# Reading a Binder Interface, One Replacement at a Time

The target was the UDP:flavonoid glycosyltransferase YjiC (YdhE family) from Streptosporangiaceae, possibly a single domain of it.

Target sequence: MLERIAEALGTLPVRGLLTTGPAVDPATVRAPGNVLVTAAAPHSIALLHAAVTITHAGHGTAVKSLAAGVPLVCVPLGRDQREVARHVEVAGAGITVSKSSSPRTIARAVDRVLNDPSYRRKAQRLAAEIAAETATDRAVTELEALAERATDRAEGALGCDTAKPSGPSRTLSS

Starting binder, 81 residues: MPKIELDLSEEEFRAFMRMMFKMIDKFLKDADGKKIIWVNAGDDEDYSEEDLLNGKEPVFVWPNPESPDPDDVYYIRVRKR

Predicted starting complex, target first:
């Protein structure tokens, strides 16, 4: 799958950063010359520059990207990720492609998100809402509700892992 | 492909990682007007700069900017002593 995404970016007038995570050795990912592959990079550097984020639609990455005003192309691998991807699509902040999609299909989705400004406008509107809700502490409540809806209630979220209340806390996965 | 293996002290490792973050930033900033696409396949992992400076020994696969061949890359492996 990662090589199909990298191949898709090689056909576009873009520059890519592909972060594989710890489970995939970057050396096993063949990528075109316009794509840098690494195991990890600071998300703040990636999001500072990104016009589009391609993700499996894990909850944390999707929220970080939208909070930065960056629209998504979602490639979900499982039920929880498909649900997050559906919410992104309904918000108008991204497109979903199948994990079995060809490089051409992936490239068309990226091109659509880059060239239809509505995706970026929706992502930026969501970013402003997230920032306002963070100031009123409502972002924590919404994350807890999403976690509850996805599978079952982790600790509390209760309320979320607000039971994990403040500061940099563990990212919830669900 | 060219393989670069480095064995670094803790201080050298942190300095090297800061340099690599600057090179990534420059690679993305100096995109010649091209849009930047981030592919996050390591979903939900929250890596701050400090986490990475204190973290596991990374591998980088850096494209050769003068070659369109996807196999023409620099493979860089870094270890801490």
């Amino acid at each position: 799958m990662l090589e199909r995404i990298a191949e898709a970016l090689g056909t576009l007038p873009v520059r890519g950063l592909l972060t594989t995570g710890p489970a995939v050795d970057p050396a096993t990912v063949r990528a075109p010359g316009n794509v840098l592959v690494t195991a990890a990079a600071p998300h703040s550097i990636a999001l500072l520059h990104a016009a589009v984020t391609i993700t499996h639609a894990g909850h944390g990455t999707a929220v970080k990207s939208l909070a930065a005003g960056v629209p998504l192309v979602c490639v979900p691998l499982g039920r929880d990720q498909r649900e997050v991807a559906r919410h992104v699509e309904v918000a108008g902040a991204g497109i979903t492609v199948s994990k079995s999609s060809s490089p051409r299909t992936i490239a068309r989705a990226v091109d659509r998100v880059l060239n239809d400004p509505s995706y970026r406008r929706k992502a930026q509107r969501l970013a402003a809402e997230i920032a306002a809700e963070t100031a009123t502490d409502r972002a924590v409540t919404e994350l807890e509700a999403l976690a509850e809806r996805a599978t079952d209630r982790a600790e509390g979220a209760l309320g979320c892992d607000t039971a994990k209340p403040s500061g940099p806390s563990r990212t919830l996965s669900s | 492909m060219p393989k670069i293996e480095l064995d670094l002290s803790e201080e050298e490792f942190r300095a090297f990682m800061r340099m690599m973050f600057k090179m990534i930033d420059k690679f993305l900033k100096d995109a010649d007007g091209k849009k930047i696409i981030w592919v996050n396949a390591g979903d939900d992992e929250d890596y701050s700069e400090e986490d990475l400076l204190n973290g596991k020994e990374p591998v980088f696969v850096w494209p050769n900017p003068e070659s369109p061949d996807p196999d023409d890359v620099y493979y860089i492996r870094v270890r801490k002593r």

Every structure and every verdict on binding below was computed from a modelled interface, not measured.

## Trial 1: Y74I

The binder with Y74I was predicted to match the current lead, which at this point was the starting binder. Y74 sits on the binder's fourth strand and had no steady contact with the target; I74 had none either. The model did lose the hydrogen bonds from the binder's D43 to the target's T55, T61 and the backbone of G58, yet the prediction held. A side chain that doesn't reach the target has little direct say in binding, which probably explains the tie. The lead stayed as it was.

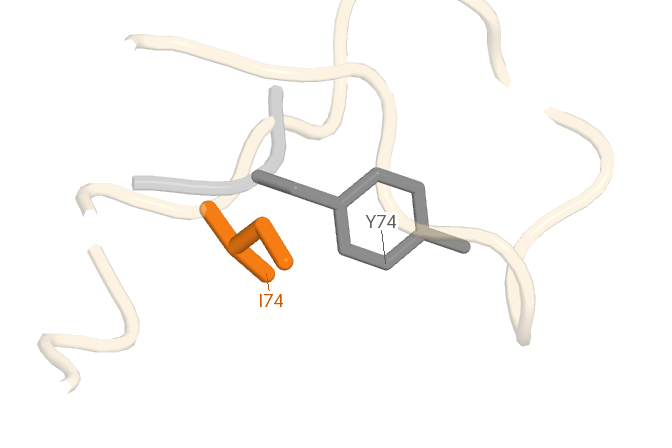
Close-up of Y74I, with the old side chain in gray and the new one in orange; target residues would be blue, but none is close enough to be drawn. These views use one predicted model apiece and draw its polar contacts as dashes; the text follows the consensus of the predictions, so the two can differ.

## Trial 2: I24L and K35L

Our model estimated that I24L with K35L greatly diminished binding. I24, on the binder's first helix, had packed on the target's L17 and L36; L24 kept L17 but exchanged L36 for I45. K35, in the loop after that helix, had packed on the target's A51 and L114 and paired backbone to backbone with R15. L35 kept all of that. Elsewhere, the binder's A31 lost its packing on R15 and W38 lost H43. K35L also removed a positive charge, but the contacts don't explain so large a drop, and the pair can't be separated. Neither replacement was kept.

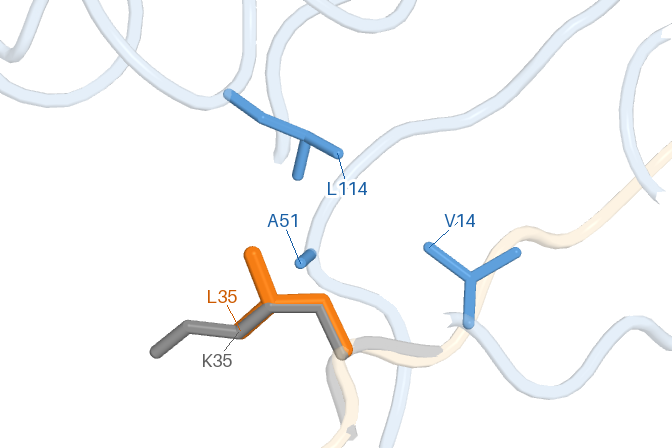
Close-up of K35L, with the target's V14, A51 and L114.

## Trial 3: E10K and S48D

As a result of E10K and S48D, computed affinity held at about the level of the current lead. E10 lies on the first helix and S48 in the loop before the second, and neither touched the target before or after. The one new feature was a salt bridge between the binder's R77 and the target's D25. Opposite charges attract, but this extra pairing brought no predicted gain overall. The lead was unchanged.

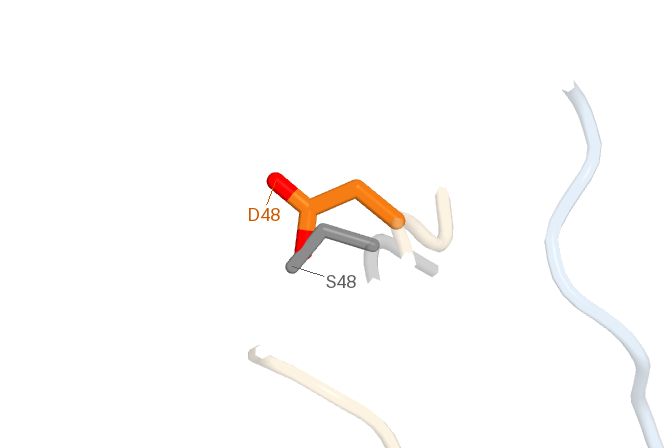
Close-up of S48D, with no target residue close enough to be drawn.

## Trial 4: L28V and W38R

For L28V with W38R, the model's call was a binder likely looser than the current lead. L28, on the first helix, had packed on the target's L17 and H49; the smaller V28 reached only H49. W38, on the second strand, had packed on L17, H43, A46, L47 and T53. R38 held on to A46 and T53, the hydrogen bond to T19 and the backbone pairing with V52 and I54, but lost the rest. The hydrogen bond from the binder's D25 to H49 also disappeared. Swapping a broad aromatic ring for a charged chain in a largely greasy pocket may have hurt, though L28V could share the blame. Both were dropped.

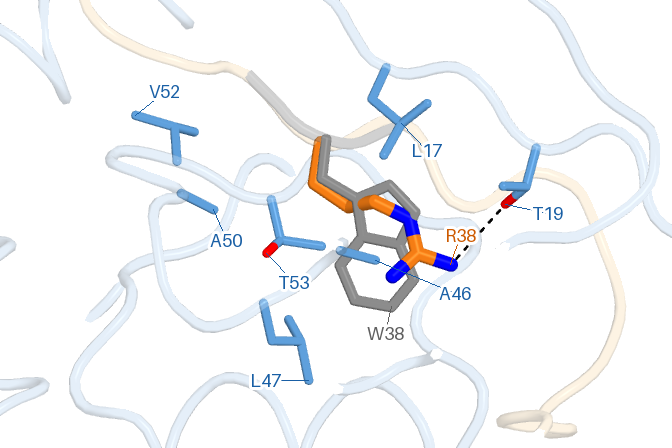
Close-up of W38R, with the target's L17, T19, A46, L47, A50, V52 and T53.

## Trial 5: P2I and P65V

The binder with P2I and P65V was predicted to outbind the current lead. P2, on the first strand, had no steady target contact, and neither did I2. P65, in the loop after the third strand, had none either, while V65 only grazed the target's G33. So slight a touch is thin evidence for the gain, and the contacts don't show which replacement mattered. Both were carried forward into a new lead.

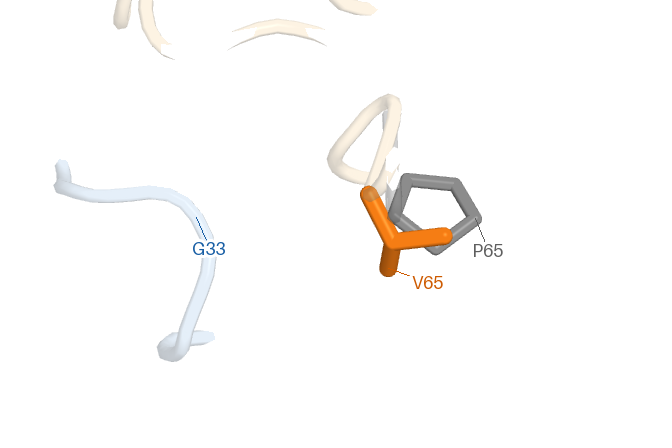
Close-up of P65V, with the target's G33.

## Trial 6: W38M

Our model estimated that W38M diminished binding. Here the tryptophan of the second strand was replaced alone. M38 still packed on the target's L17, A46 and T53 and kept its backbone pairing with V52 and I54, but it lost H43, L47 and the hydrogen bond to T19. The binder's D46 picked up a hydrogen bond to H43, while I36 no longer packed on R15. Methionine is greasy but narrower than tryptophan and can't make that side-chain hydrogen bond, which probably accounts for the drop. W38 stayed.

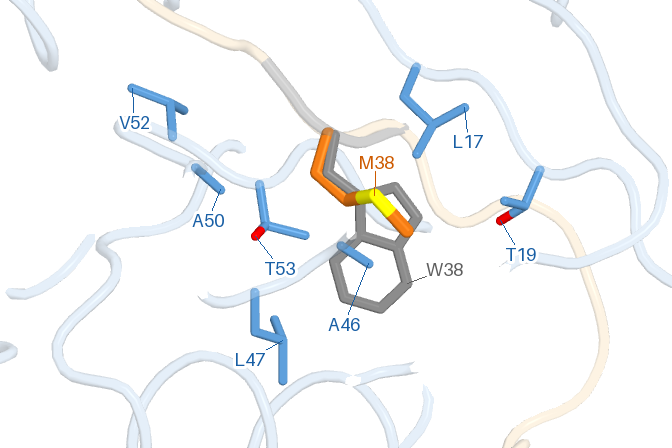
Close-up of W38M, with the target's L17, T19, A46, L47, A50, V52 and T53.

## Trial 7: K34P

As a result of K34P, predicted affinity decreased relative to the current lead. K34, in the loop between the first helix and second strand, had packed on the target's P13 and V14; P34 packed on V14 and R15 instead. Nearby, D30 lost its backbone hydrogen bond to R15, and A31 lost its packing there. The binder's R77 gained a salt bridge with the target's D25, but the prediction still fell. Proline's ring restricts the backbone, so it may have unsettled this loop. K34 was retained.

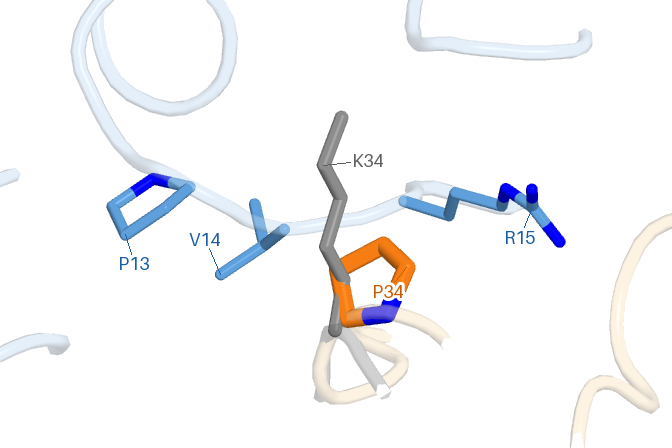
Close-up of K34P, with the target's P13, V14 and R15.

## Trial 8: I36L

For I36L, the call was a binder likely looser than the current lead. I36 begins the second strand, where it had packed on the target's R15, H49 and A50 and paired backbone to backbone with A51. L36 kept every one of these and added G16. The losses were at its neighbours: F27's backbone hydrogen bond to R15, A31's packing on R15 and E49's on P42. Leucine is as greasy as isoleucine but branches farther from the backbone, and that difference in shape may have disturbed the surroundings. I36 remained.

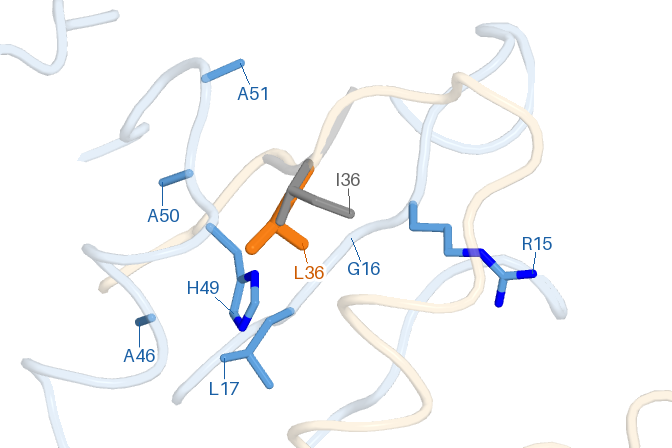
Close-up of I36L, with the target's R15, G16, L17, A46, H49, A50 and A51.

## Trial 9: S9D and F60T

The binder with S9D and F60T was predicted to outbind the current lead. S9, in a loop before the first helix, had no steady target contact, and D9 had none. F60, on the third strand, had packed on the target's T38; T60 lost that contact. Other parts of the binder shifted: I2 now packed on A27, E57 on P22 and W62 on T38, while I24 gave up L36 and Y47 gave up both A40 and its backbone pairing with H43. With gains and losses this mixed, the contacts don't settle the cause. Both replacements joined the lead.

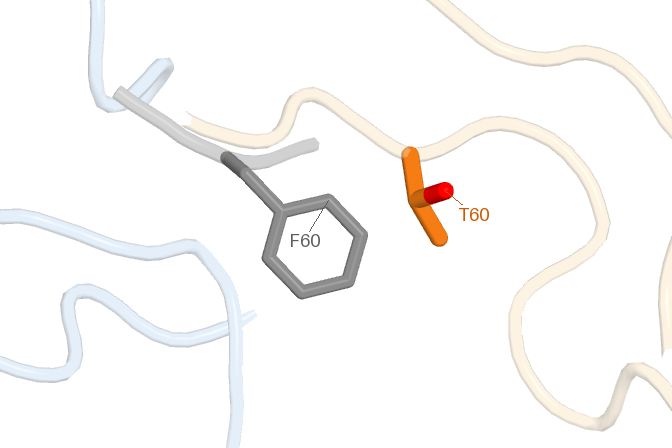
Close-up of F60T, with the old binder laid onto the new pose and no target residue close enough to be drawn.

## Trial 10: M1R and D25P

Our model estimated that M1R with D25P greatly diminished binding. M1, at the very start of the chain, had only grazed the target's A27; R1 sat near the target's R30, another positive charge. The binder's D25, on the first helix, had made a hydrogen bond to H49, whereas P25 packed on I45. Proline tends to disrupt helices and can't replace that side-chain bond, so it is a plausible culprit, but M1R came along with it. The lead was left alone.

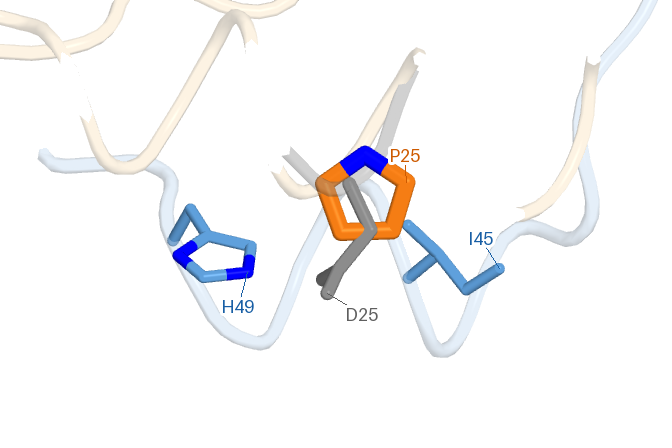
Close-up of D25P, with the target's I45 and H49.

## Trial 11: L28R and K29R

As a result of L28R and K29R, predicted affinity decreased by a large margin. Both positions are on the first helix. L28 had packed on the target's L17 and H49; R28 kept only H49. K29 had brushed H49, and R29 had no steady contact. Two hydrogen bonds also vanished, from D25 to H49 and from F27's backbone to R15. A charged side chain is a poor substitute for a greasy one beside L17, which may explain part of the fall. Neither was carried forward.

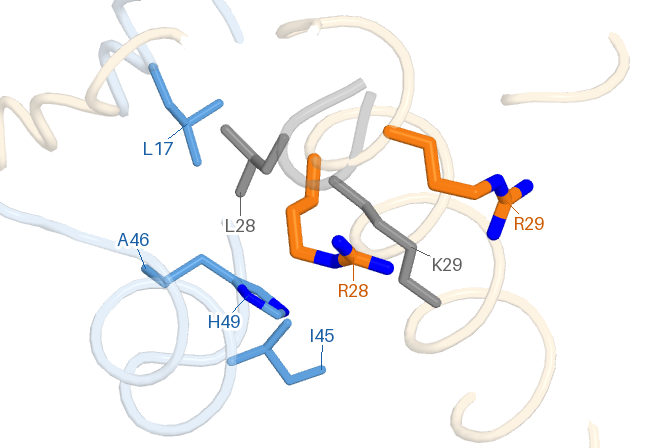
Close-up of L28R and K29R, with the target's L17, I45, A46 and H49.

## Trial 12: F27L and R77L

For F27L with R77L, the call was a binder likely looser than the current lead. F27, on the first helix, had packed on the target's R15 and L36 and made a backbone hydrogen bond to R15. L27 made only light contact with those two residues, and the bond was gone. R77, on the fourth strand, had formed a salt bridge with the target's D25, which the uncharged L77 couldn't do. Lost aromatic surface and lost charge are both reasonable suspects, and this trial can't choose between them. Both originals stayed.

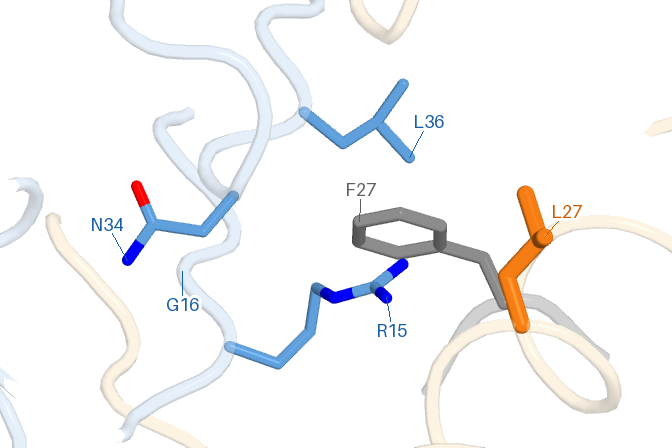
Close-up of F27L, with the target's R15, G16, N34 and L36.

## Trial 13: I24Q and I76V

The binder with I24Q and I76V was predicted to underperform the current lead. On the first helix, I24 had packed on the target's L17; Q24 packed on L36 instead. Position 76, on the fourth strand, had no steady contact with either residue. D46 gained a hydrogen bond to the backbone of H43, but D25 lost its bond to H49, F21 its packing on P42 and I36 its packing on R15. Glutamine is polar and suits a leucine neighbour less well than isoleucine, a likely though unisolated factor. The lead didn't change.

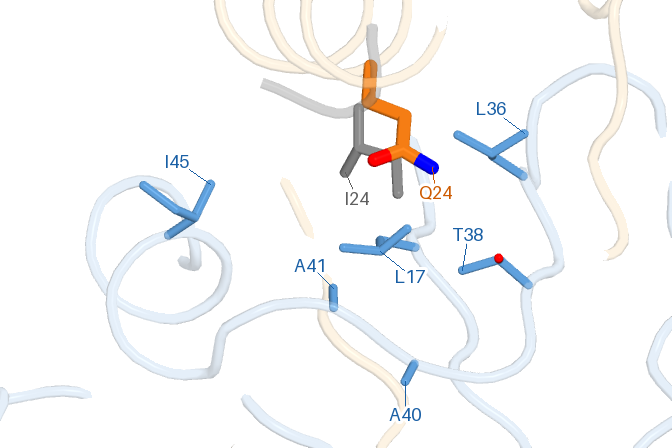
Close-up of I24Q, with the target's L17, L36, T38, A40, A41 and I45.

## Trial 14: L28R and D43S

Our model estimated that L28R with D43S greatly diminished binding. This time R28 made a hydrogen bond to the backbone of the target's I45 and packed on L48, but it gave up both L17 and H49. D43, in the loop after the second strand, had only grazed T61 in the current lead, and S43 had no steady contact. D25's hydrogen bond to H49 was lost again. The arginine's new bond evidently didn't make up for the greasy packing it replaced, if position 28 was the main cause. Both were rejected.

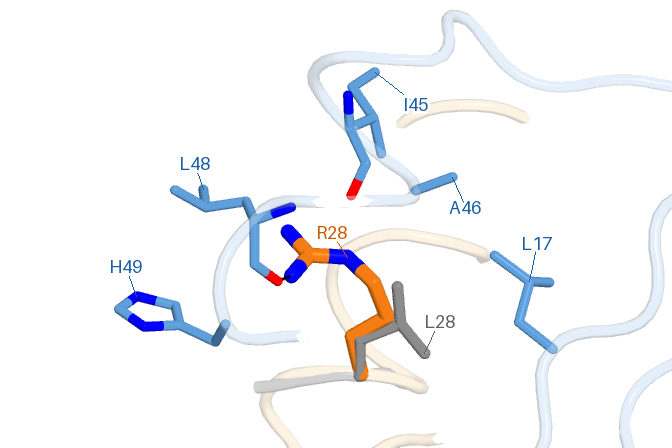
Close-up of L28R, with the target's L17, I45, A46, L48 and H49.

## Trial 15: L28V

As a result of L28V, predicted affinity decreased. Tested alone, V28 kept H49 but lost L17, as it had in trial 4. D25's hydrogen bond to H49 went too, along with E49's packing on P42 and V61's on P26; new contacts included a hydrogen bond from D46 to H43. Valine is greasy but shorter than leucine, so it probably fell short of L17. L28 was kept.

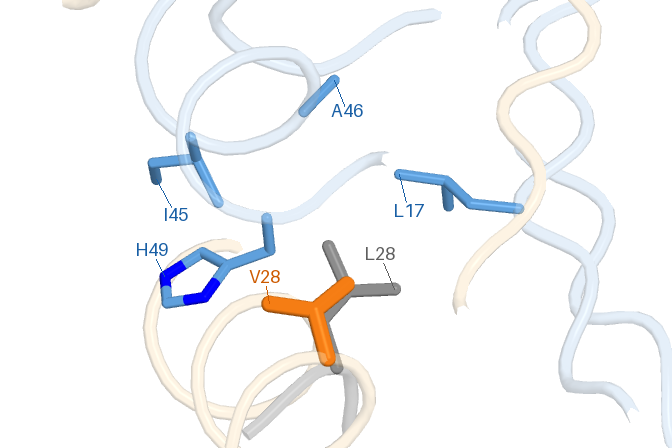
Close-up of L28V, with the target's L17, I45, A46 and H49.

## Trial 16: V39Q and W62V

For V39Q with W62V, the call was a binder likely looser than the current lead. V39, on the second strand, had packed on the target's I5, L18 and I54; Q39 kept these, its backbone bonds with L17 and T19 included, and added L2. W62, on the third strand, had packed on T38 and A40, while V62 only skimmed L36 and V37. A polar side chain among greasy neighbours and a lost aromatic ring could each have cost something. Neither was adopted.

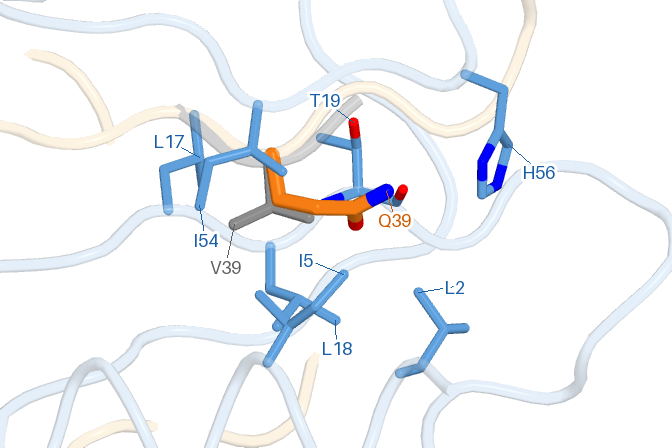
Close-up of V39Q, with the target's L2, I5, L17, L18, T19, I54 and H56.

## Trial 17: P58G

The binder with P58G was predicted to outbind the current lead. P58, at the start of the third strand, had no steady target contact, and G58 had none. Around it, though, V59 now packed on the target's P26 and made a backbone hydrogen bond to T38, and Y47 regained its backbone pairing with H43. I2, E57 and W62 lost contacts in exchange. Glycine frees the backbone that proline restrains, which may have let the neighbouring strand settle better. P58G entered the lead.

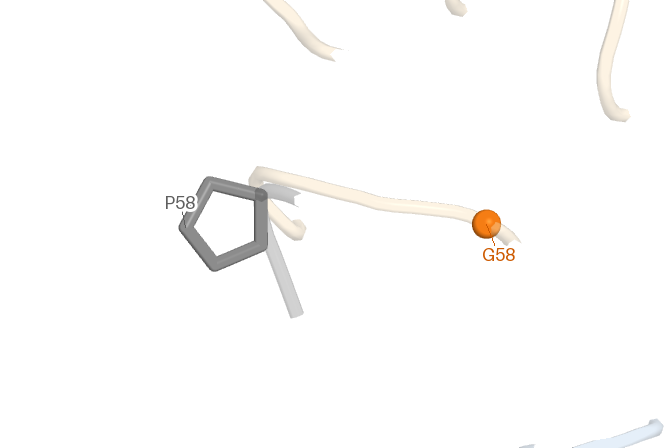
Close-up of P58G, with the old binder laid onto the new pose and no target residue close enough to be drawn.

## Trial 18: T60F and Y74I

Our model estimated that T60F with Y74I boosted binding. T60 had come to pack on the target's L36 and T38, with a hydrogen bond to T38; F60, the residue the starting binder had, packed on T38 alone. I74 again had no steady contact. K29 gained packing on H49, and V59 lost its backbone bond to T38. The contacts don't explain the gain, nor do they say which replacement earned it. Both were carried forward.

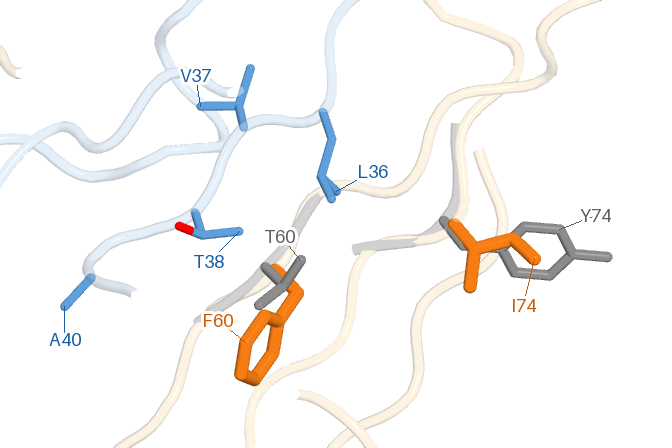
Close-up of T60F and Y74I, with the target's L36, V37, T38 and A40.

## The final binder

That last lead was the best of the series, predicted to bind far better than the start. It differs by P2I, S9D, P58G, P65V and Y74I.

Final sequence: MIKIELDLDEEEFRAFMRMMFKMIDKFLKDADGKKIIWVNAGDDEDYSEEDLLNGKEGVFVWPNVESPDPDDVIYIRVRKR

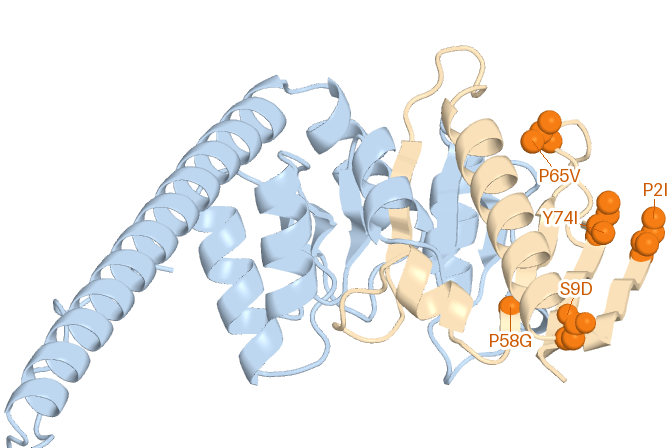
The whole final complex, with the target in pale blue, the binder in pale orange and the side chains that differ from the start as orange spheres.

## What this target wants from a binder

The predictions favor a binder whose second strand, I36 to N40, pairs by its backbone with the target's strands around R15 to T19 and A51 to I54. Within it, position 38 wants a broad aromatic that can also hydrogen-bond to T19: methionine alone lowered the prediction, and arginine did so alongside L28V. Position 36 favors isoleucine over leucine. Position 39 probably suits a greasy residue, though glutamine was tried only together with W62V.

On the first helix, position 28 wants leucine, long enough to reach L17 while touching H49. Valine alone was worse, and arginine was far worse in both of its pairings. Isoleucine at 24, aspartate at 25 and phenylalanine at 27 look worth keeping, but each was tested only in company. In the following loop, lysine at 34 was favored over proline.

Away from direct contact, glycine at 58 helped by itself. The gains that came with P2I, P65V and S9D can't be assigned to single residues. Position 60 remains open, since threonine and phenylalanine each arrived in an improved pair, and Y74I was neutral when tried alone. What the predictions most clearly advise against is shrinking W38 or L28, and, with less certainty, placing charge at either position.